Antibody mutations against an ArsR family transcriptional regulator

This site posed a problem of mixed chemistry. Its largely helical surface was crowded with glutamates, interrupted by lysine, arginine and a few nonpolar side chains, so a binder had to cover the greasy patches without leaving nearby charges unpartnered. The target was an ArsR family transcriptional regulator from Archaeoglobaceae, possibly a single domain of it, and the binder was an antibody Fv. All structures and binding effects here came from computation, not measurement.

Target sequence: MREVIRMFVRDLDLIRFIEGNNGICISDVARRLKMPYSTAYVKVHRLEKAGLLDFEYVSGKKTIKLTETAIELIQALEMIEREKKELKH

Starting design: VH: EVKLVESEGGLVQPGSSMKFSCTASGFDFRRYDMAWVRQVPGKGLEWVANIKKNGDDTDYLDSLKSRFIISRDNAKNILYLQMSSLKSEDTATYYCARRLFRSLFRYWGQGTTLTVSS VL: DIVMTQSQKFMSTSVGDRVSVTCKASQNIYNQVAWYQQKPGQSPKALIYSASRRLSGVPDRFTGSGSGTDFTLTINNVQSEDLAYFCQQYYSDPVTFGGGTKLEIK

Predicted complex (target, then binder):
């Protein structure tokens, strides 16, 4: 779990991009985030191995989805951020 | 693949007790918080109770707290709802649900119907 | 308790239409809204969380929007089934549901 949280924090921008674009493929990640395909491939597979992303085949295309672990971590982060704002008042 | 199956419902008299079970398969039951949600005819969906993955932490709708007990058996992958002093307003379809975060209910059983008839 | 109001109990529509289901919270709940679909004789299925985020496996014809107190589920290309849609807040305990909106398909 500690290693998963570290991976989540390191790649948060990619994870949030996937959340907003559920069901895209690795080539779309590379194109839209303006990184080499090989870089996108490594990042996505690293996150899949950590249990933060899964692959799903839809109409023969290999697509990316968030795992429930990733969704829970995003929600926990957003709750913490909201609570911080409220405490400033 | 995630599957939740509630025990058979029934018709009971007011003041009776009833226990529902929910058998979980297709996931590691011990790792998930669980809930009961009921669908009251004409009134819609109403959260009943939550139980955390370890079984020690429970929470209830305030009006049901004295009469309903949620529990789980992590060795058998079964969630329970014990209901006592049943009233006609407890007539509903009861769903076993797996919680994702806070109380988003991602996976639901098929539902089991309790009828409390005066 | 936070009251979730779905003012339209029934909506008539046709296969292929675009329809919008609305939900109003009795107080600010930020984006802490989920949407569920229920087919006749079946249990609810979660579609949307955080007002606009689709769960995996949910078609992109389902779109959630809104924040604060006013929320909308937009359904493009309506299918040929009687379906109900429910909103739910999870901002504050107890979590509460809207009364539901049933689509009547011609």
């Amino acid at each position: 779990m500690r290693e998963v949280i570290r991976m989540f924090v390191r790649d948060l921008d990619l994870i949030r991009f996937i959340e907003g674009n559920n069901g895209i493929c690795i080539s779309d990640v590379a194109r839209r985030l303006k990184m080499p395909y090989s870089t996108a491939y490594v990042k996505v597979h690293r996150l899949e191995k950590a249990g933060l992303l899964d692959f799903e085949y839809v109409s023969g295309k290999k697509t990316i989805k968030l795992t429930e672990t990733a969704i829970e971590l995003i929600q926990a982060l957003e709750m913490i951020e909201r609570e911080k704002k409220e405490l400033k008042h | 693949e995630v599957k939740l199956v509630e025990s058979e419902g029934g018709l009971v008299q007011p003041g009776s007790s009833m226990k529902f079970s929910c058998t979980a398969s297709g996931f590691d039951f011990r790792r998930y918080d669980m809930a009961w949600v009921r669908q009251v005819p004409g009134k819609g969906l109403e959260w009943v109770a939550n139980i955390k993955k370890n079984g020690d932490d429970t929470d209830y709708l305030d009006s049901l707290k004295s009469r309903f007990i949620i529990s789980r058996d992590n060795a058998k992958n079964i969630l329970y709802l014990q209901m006592s002093s049943l009233k006609s307003e407890d007539t509903a379809t009861y769903y076993c649900a797996r919680r994702l975060f806070r109380s988003l209910f991602r996976y639901w059983g098929q539902g089991t119907t309790l009828t409390v008839s005066s | 308790d936070i009251v979730m109001t779905q003012s339209q109990k029934f909506m008539s529509t046709s296969v292929g239409d675009r329809v919008s289901v609305t939900c109003k919270a009795s107080q600010n709940i930020y984006n802490q809204v989920a949407w569920y679909q229920q087919k006749p004789g079946q249990s609810p299925k979660a579609l949307i969380y955080s007002a606009s985020r689709r769960l995996s496996g949910v078609p992109d014809r389902f779109t959630g929007s809104g924040s604060g107190t006013d929320f909308t589920l937009t359904i493009n290309n309506v299918q040929s089934e009687d379906l109900a849609y429910f909103c739910q807040q999870y901002y504050s305990d107890p979590v509460t549901f809207g009364g539901g909106t049933k689509l009547e398909i011609k």

Numbering runs sequentially along each chain. Antibody residues are marked VH or VL, and unmarked residues belong to the target. Each round's mutations were made in the best design so far, called the working design, and judged against it.

Round 1. With VL serine 50 to glycine and VL arginine 53 to tyrosine, the variant was predicted to bind about as well as the working design. VL Gly50 gave up the hydrogen bond to Gln75. VL Tyr53 lay against Glu19 and Gly20 but lost the arginine's salt bridges to Glu19 and Glu78. Either those polar contacts were worth little or the ring made up for them. Neither mutation was kept.

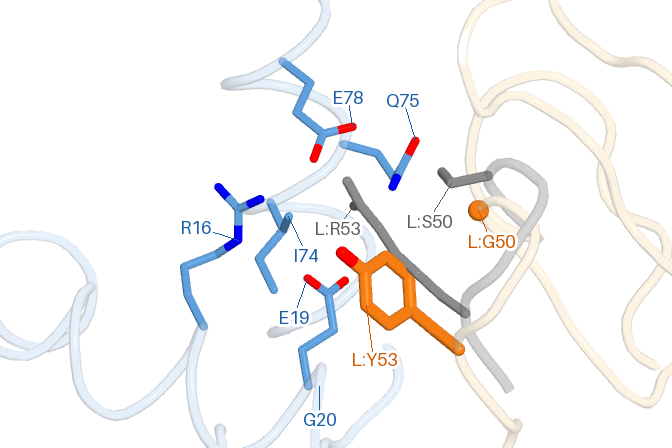
VL arginine 53 to tyrosine and serine 50 to glycine near Glu19, Gln75 and Glu78, with old side chains gray, new ones orange and target residues blue. Here and below, any dashes link polar atoms that lie close in one sampled model; the text goes by what most predictions agree on, which may be fewer bonds.

Round 2. All told, VH arginine 98 to tryptophan, VL tyrosine 30 to glutamine and VL tyrosine 49 to methionine gave far weaker predicted binding. The variant could not be placed reliably on the target. VH Arg98 had paired with Glu68, VL Tyr30 had rested against Arg82, and the framework residue VL Tyr49 had hydrogen-bonded to Glu19 while covering Ile71 and Gln75. Any of these losses could have mattered, and the set was dropped.

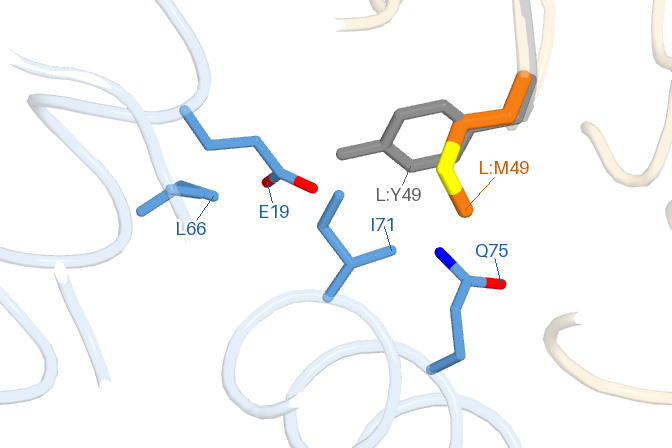
VL tyrosine 49 to methionine, overlaid on the earlier pose near Glu19, Ile71 and Gln75.

Round 3. The mutations were VH tyrosine 32 to lysine, VL glutamine 32 to glutamate and VL serine 50 to threonine, and the result was a tighter predicted binder. The two residues at position 32 had only grazed the target. Now VH Lys32 formed a salt bridge with Glu68 and VL Glu32 formed one with Arg82, while VL Thr50 preserved the hydrogen bond to Gln75. Matching charges at both ends of the helix probably helped, though no mutation was tested alone. All three entered the working design.

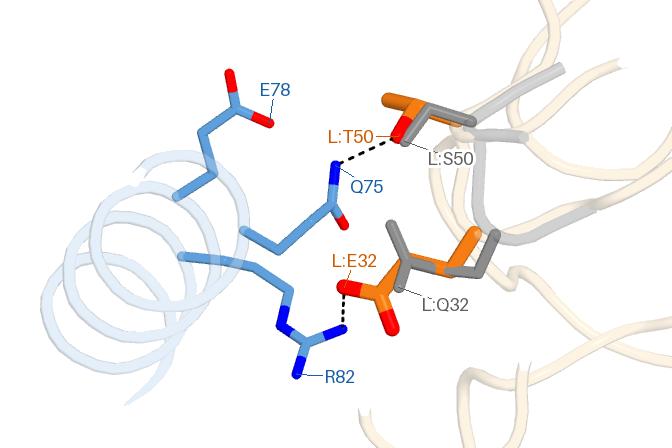
VL serine 50 to threonine and glutamine 32 to glutamate beside Gln75, Glu78 and Arg82.

Round 4. On VH leucine 100 to alanine with VL serine 56 to valine, predicted binding suffered badly. VH Leu100 had nestled against Glu68 and Ile71, and VL Ser56 had touched Lys65. No dependable complex emerged, but alanine's shorter reach may have uncovered the nonpolar patch. Both were discarded.

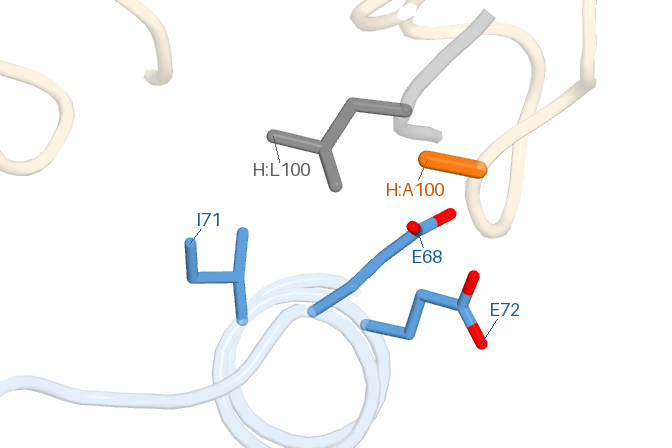
VH leucine 100 to alanine near Glu68, Ile71 and Glu72.

Round 5. The variant with VH arginine 98 to glutamate, VL tyrosine 49 to aspartate and VL arginine 53 to asparagine was expected to bind far less avidly. Its placement was uncertain. The mutations removed salt-bridge partners of Glu68, Glu19 and Glu78 and put acids where the old residues had met Glu68 and Glu19, so repulsion was a plausible cause. None was retained.

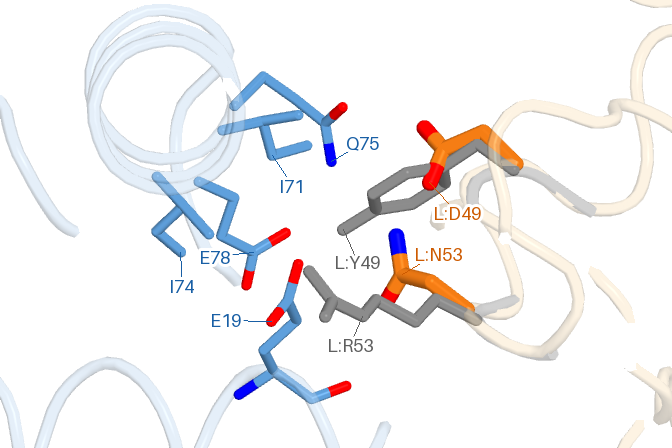
VL arginine 53 to asparagine and tyrosine 49 to aspartate, overlaid on the earlier pose near Glu19, Ile71 and Glu78.

Round 6. Together, VL tyrosine 30 to glutamate, tyrosine 49 to glutamine and tyrosine 90 to threonine bound much more weakly in the prediction. VL Tyr30 had lain along Arg82 and hydrogen-bonded to Glu86, VL Tyr49 had spanned Glu19 and Ile71, and VL Tyr90 had merely brushed Gln75. The pose became unreliable, perhaps because small polar groups could not replace the rings' broad surfaces. The working design stood.

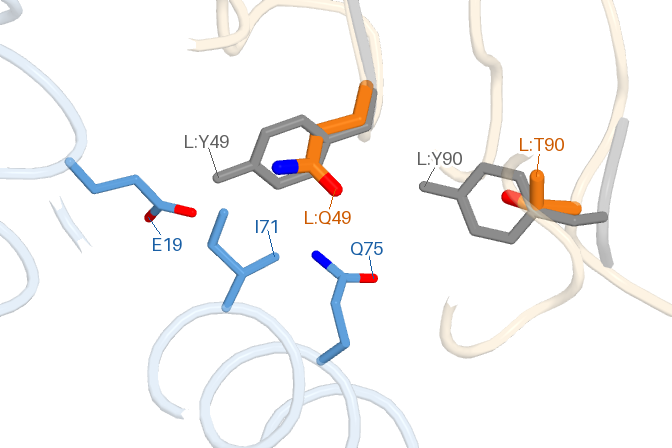
VL tyrosine 49 to glutamine and tyrosine 90 to threonine, overlaid on the earlier pose near Glu19, Ile71 and Gln75.

Round 7. Next came VH phenylalanine 101 to proline, VL glutamate 32 to glutamine and VL threonine 50 to serine, giving a far looser predicted binder. The VL mutations restored starting residues, giving up the charge opposite Arg82. Proline removed the ring that had covered Ile71 and Gln75 and may also have bent CDR-H3. No clear binding mode remained, and the set was rejected.

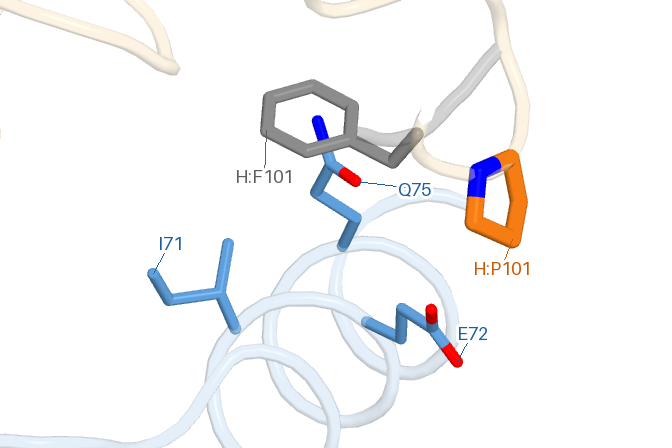
VH phenylalanine 101 to proline near Ile71, Glu72 and Gln75.

Round 8. With VH arginine 98 to lysine, leucine 100 to tyrosine and arginine 106 to tyrosine, computed binding fell sharply. Both arginines had formed salt bridges with Glu68, and VH Leu100 had touched Glu68 and Ile71. Lysine kept a charge but with shorter reach, and the new rings may have crowded this corner. Without a trustworthy pose these explanations could not be separated, and nothing was kept.

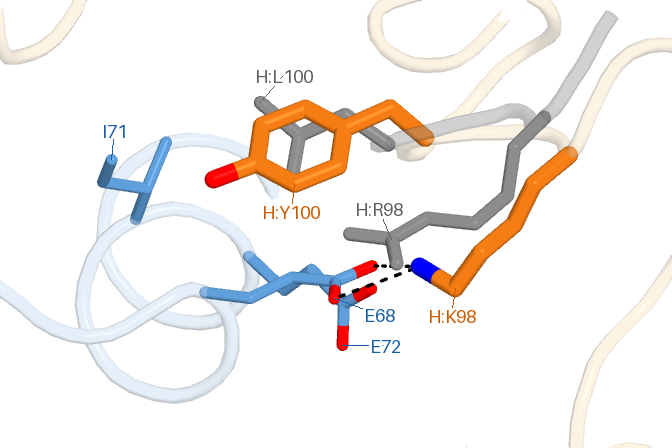
VH leucine 100 to tyrosine and arginine 98 to lysine near Glu68, Ile71 and Glu72.

Round 9. The variant with VL glutamate 32 to aspartate and VL serine 56 to tyrosine was predicted to bind more avidly. VL Asp32 maintained the salt bridge to Arg82. Where serine had reached only Lys65, VL Tyr56 lay against both Glu56 and Lys65 and hydrogen-bonded to Thr63. This wider hold on the target's strands may have outweighed the packing lost between VH Arg106 and Glu68 and between VL Tyr91 and Arg82, though the aspartate could also have contributed. Both mutations joined the working design.

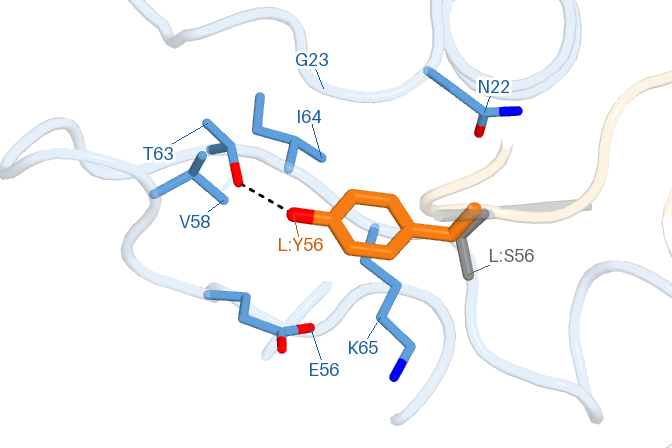
VL serine 56 to tyrosine among the target's Glu56, Thr63 and Lys65.

Round 10. All told, VL tyrosine 49 to glutamine, arginine 54 to asparagine and tyrosine 56 to phenylalanine weakened predicted binding greatly. The variant found no convincing position. Phenylalanine lacked the hydroxyl that had met Thr63, and glutamine removed the ring beside Glu19 and Ile71. VL Arg54 had bonded to Asn22 through the backbone, leaving its side chain's role unclear. All three were dropped.

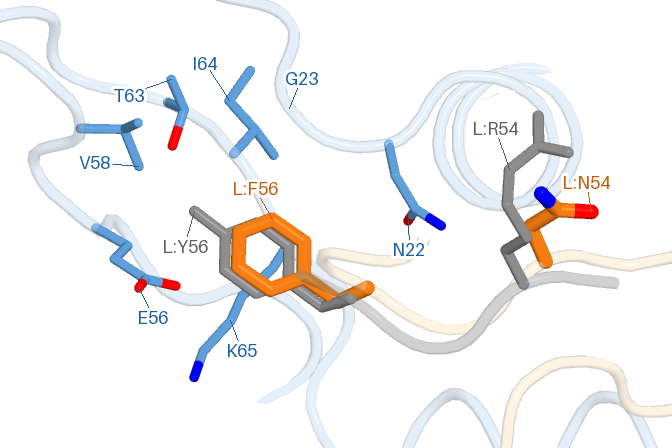
VL tyrosine 56 to phenylalanine and arginine 54 to asparagine near Asn22, Thr63 and Lys65.

Round 11. Under evaluation were VH arginine 102 to tryptophan, VL tyrosine 30 to tryptophan and VL threonine 50 to serine, and the result was a looser predicted binder. VH Trp102 still touched Met79 and removed a positive charge near Arg82, but lost the hydrogen bond to Gln75. VL Trp30 stayed against Arg82 without bonding to Glu86, while VL Ser50 still bonded to Gln75. The larger rings apparently did not repay the lost hydrogen bonds, and the working design stood.

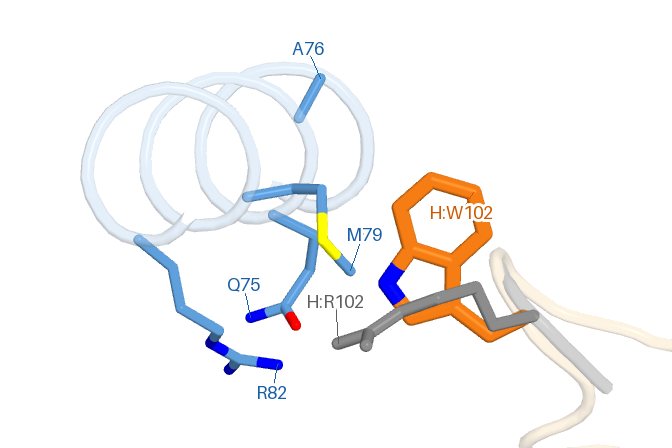
VH arginine 102 to tryptophan near Gln75, Met79 and Arg82.

Round 12. On VH leucine 100 to lysine, VL tyrosine 49 to valine and VL threonine 50 to aspartate, modelled binding suffered severely. No credible pose was obtained. Lysine might have suited Glu68 and Glu72, but the leucine had also covered Ile71. Valine could not reproduce the tyrosine's bond to Glu19, and aspartate put a charge on the neutral partner of Gln75. None was carried forward.

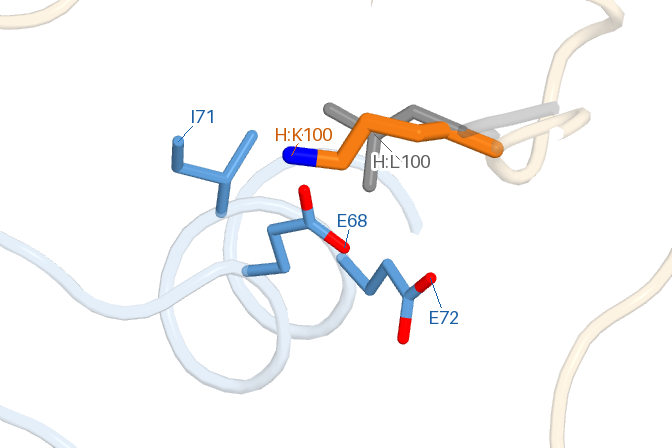
VH leucine 100 to lysine, overlaid on the earlier pose near Glu68, Ile71 and Glu72.

Round 13. With VL aspartate 32 to glutamate and VL threonine 50 to tyrosine, the variant was expected to bind less avidly. The salt bridge to Arg82 survived. VL Tyr50 pressed against Gln75 and Glu78 in place of threonine's hydrogen bond, and VL Tyr49 and VL Tyr91 gained contact with Gln75 and Arg82, respectively. The ring may have been too bulky, or the longer acid less well placed. Neither was kept.

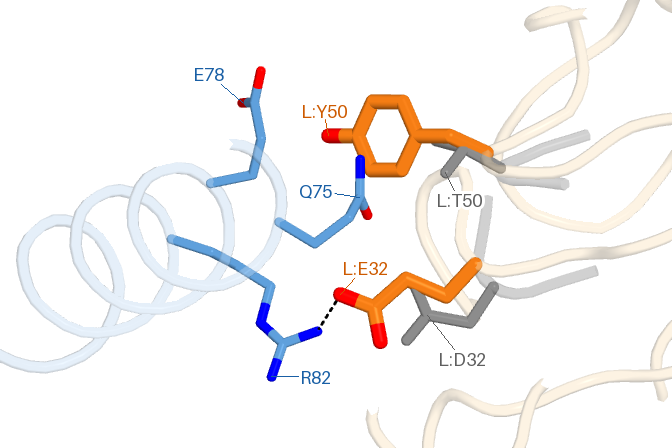
VL threonine 50 to tyrosine and aspartate 32 to glutamate beside Gln75, Glu78 and Arg82.

Round 14. Together, VH arginine 102 to methionine and VL tyrosine 49 to lysine gave much weaker predicted binding. Methionine could in principle have suited Met79, and lysine Glu19, yet the variant had no well-defined pose. Losing the arginine's hydrogen bond to Gln75 and the ring over Ile71 may have cost more than either could offer. Both were discarded.

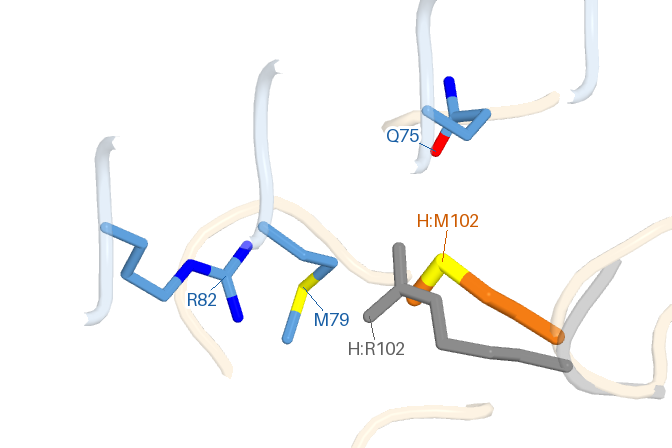
VH arginine 102 to methionine, overlaid on the earlier pose near Gln75, Met79 and Arg82.

Round 15. The mutations were VH phenylalanine 101 to methionine, VH tyrosine 107 to glutamate and VL tyrosine 56 to arginine, yielding a far looser predicted binder. Its position was again doubtful. Flexible chains replaced the rings against Ile71 and Lys65, while VH Tyr107, which had skimmed Glu68, became an acid. Lost packing and like-charge repulsion were both possible causes. The set was rejected.

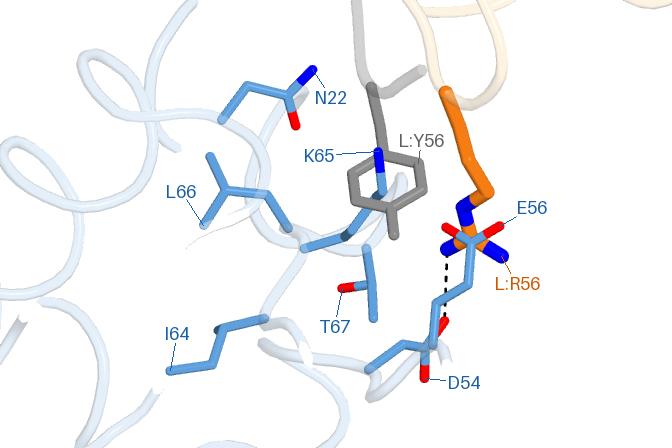
VL tyrosine 56 to arginine near the target's Asn22, Glu56 and Lys65.

Round 16. With VH arginine 98 to glutamate, VL tyrosine 56 to lysine and VL tyrosine 91 to isoleucine, computed binding dropped steeply. The complex could not be modelled with confidence. The first mutation reversed the charge facing Glu68, and the second traded the ring on the strands for a positive charge near Lys65. VL Tyr91 had only lightly touched Arg82, making it a less obvious suspect. Nothing was retained.

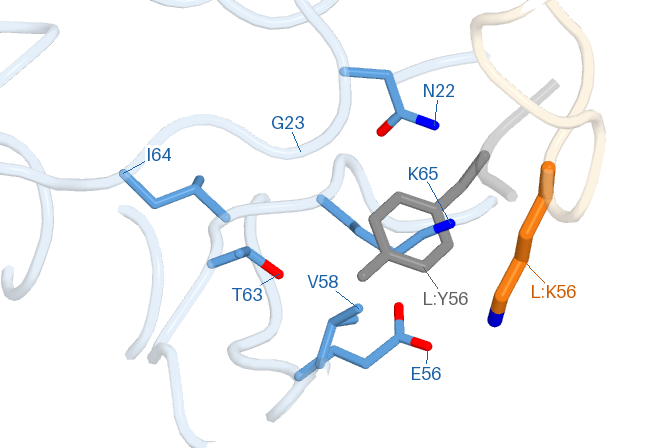
VL tyrosine 56 to lysine near the target's Glu56, Thr63 and Lys65.

Round 17. The variant with VH leucine 104 to alanine, VL aspartate 32 to glutamate and VL tyrosine 56 to serine was predicted to bind far less avidly. The VL mutations undid round 9, keeping the contacts with Arg82 and Lys65 but losing those with Glu56 and Thr63. Neither leucine nor alanine at VH 104 held a steady target contact, yet VH Phe101 shifted from Ile71 toward Glu72 and Ala76. The leucine may therefore have supported the loop from behind. The working design stood.

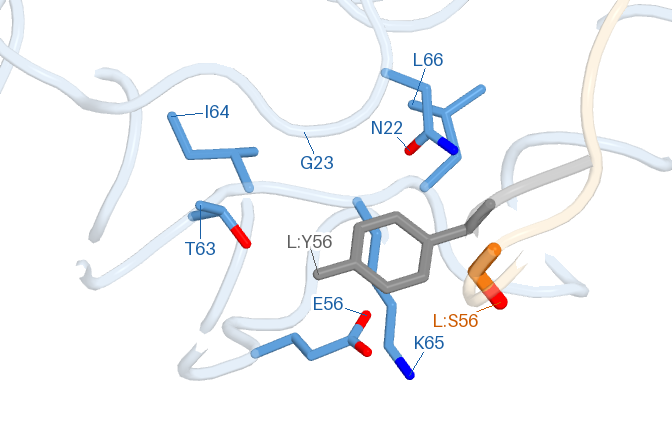
VL tyrosine 56 to serine near the target's Glu56, Thr63 and Lys65.

Round 18. All told, VL tyrosine 30 to arginine with VL arginine 53 to phenylalanine left predicted binding about the same. VL Arg30 still touched Arg82, but brought a like charge and lost the bond to Glu86. VL Phe53 exchanged the salt bridges for contact with Glu19 and Gly20, echoing round 1, and VL Tyr56 gained packing against Thr63 and Ile64. Gains and losses may have cancelled. Neither mutation was kept.

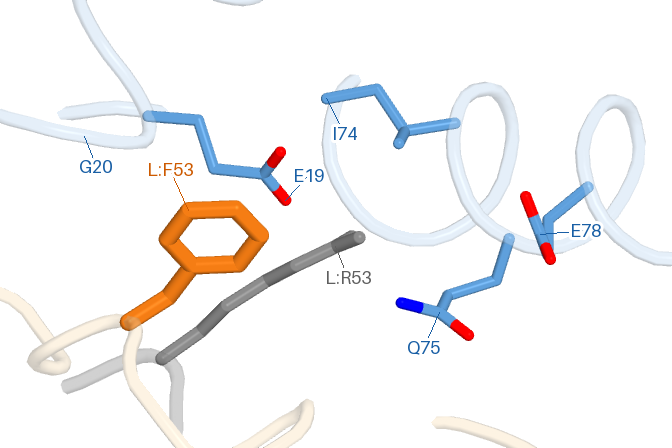
VL arginine 53 to phenylalanine near Glu19, Gly20 and Glu78.

The best design overall came from round 9. It differed from the start by VH tyrosine 32 to lysine and by VL glutamine 32 to aspartate, serine 50 to threonine and serine 56 to tyrosine. It was predicted to bind far better than the start, with a confidently modelled interface.

Final design: VH: EVKLVESEGGLVQPGSSMKFSCTASGFDFRRKDMAWVRQVPGKGLEWVANIKKNGDDTDYLDSLKSRFIISRDNAKNILYLQMSSLKSEDTATYYCARRLFRSLFRYWGQGTTLTVSS VL: DIVMTQSQKFMSTSVGDRVSVTCKASQNIYNDVAWYQQKPGQSPKALIYTASRRLYGVPDRFTGSGSGTDFTLTINNVQSEDLAYFCQQYYSDPVTFGGGTKLEIK

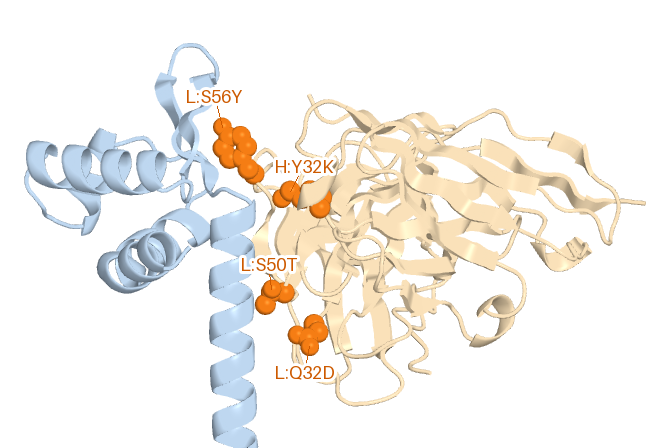
The final complex, with the target pale blue, the binder pale orange and side chains that differ from the start shown as orange spheres.

The predictions favored a nonpolar center flanked by matched charges. VH Leu100, VH Phe101 and VL Tyr49 covered Ile71, with the tyrosine also bonding to Glu19. Every variant replacing one of these three fared far worse, although always alongside other mutations. Glu68 was best met by positive side chains at VH 32, 98 and 106, and Arg82 by an acid at VL 32. Threonine at VL 50 and arginine at VH 102 supplied hydrogen bonds to Gln75, and tyrosine at VL 56 offered both a ring and a hydroxyl to the strands around Glu56, Thr63 and Lys65. VL 30 and VL 53 appeared more tolerant, the latter accepting aromatic rings in place of its salt bridges. The predictions argued against acids facing Glu68 or Glu19, against shrinking or charging the residues over Ile71, and against assuming that a residue without target contacts, such as VH Leu104, was free to change.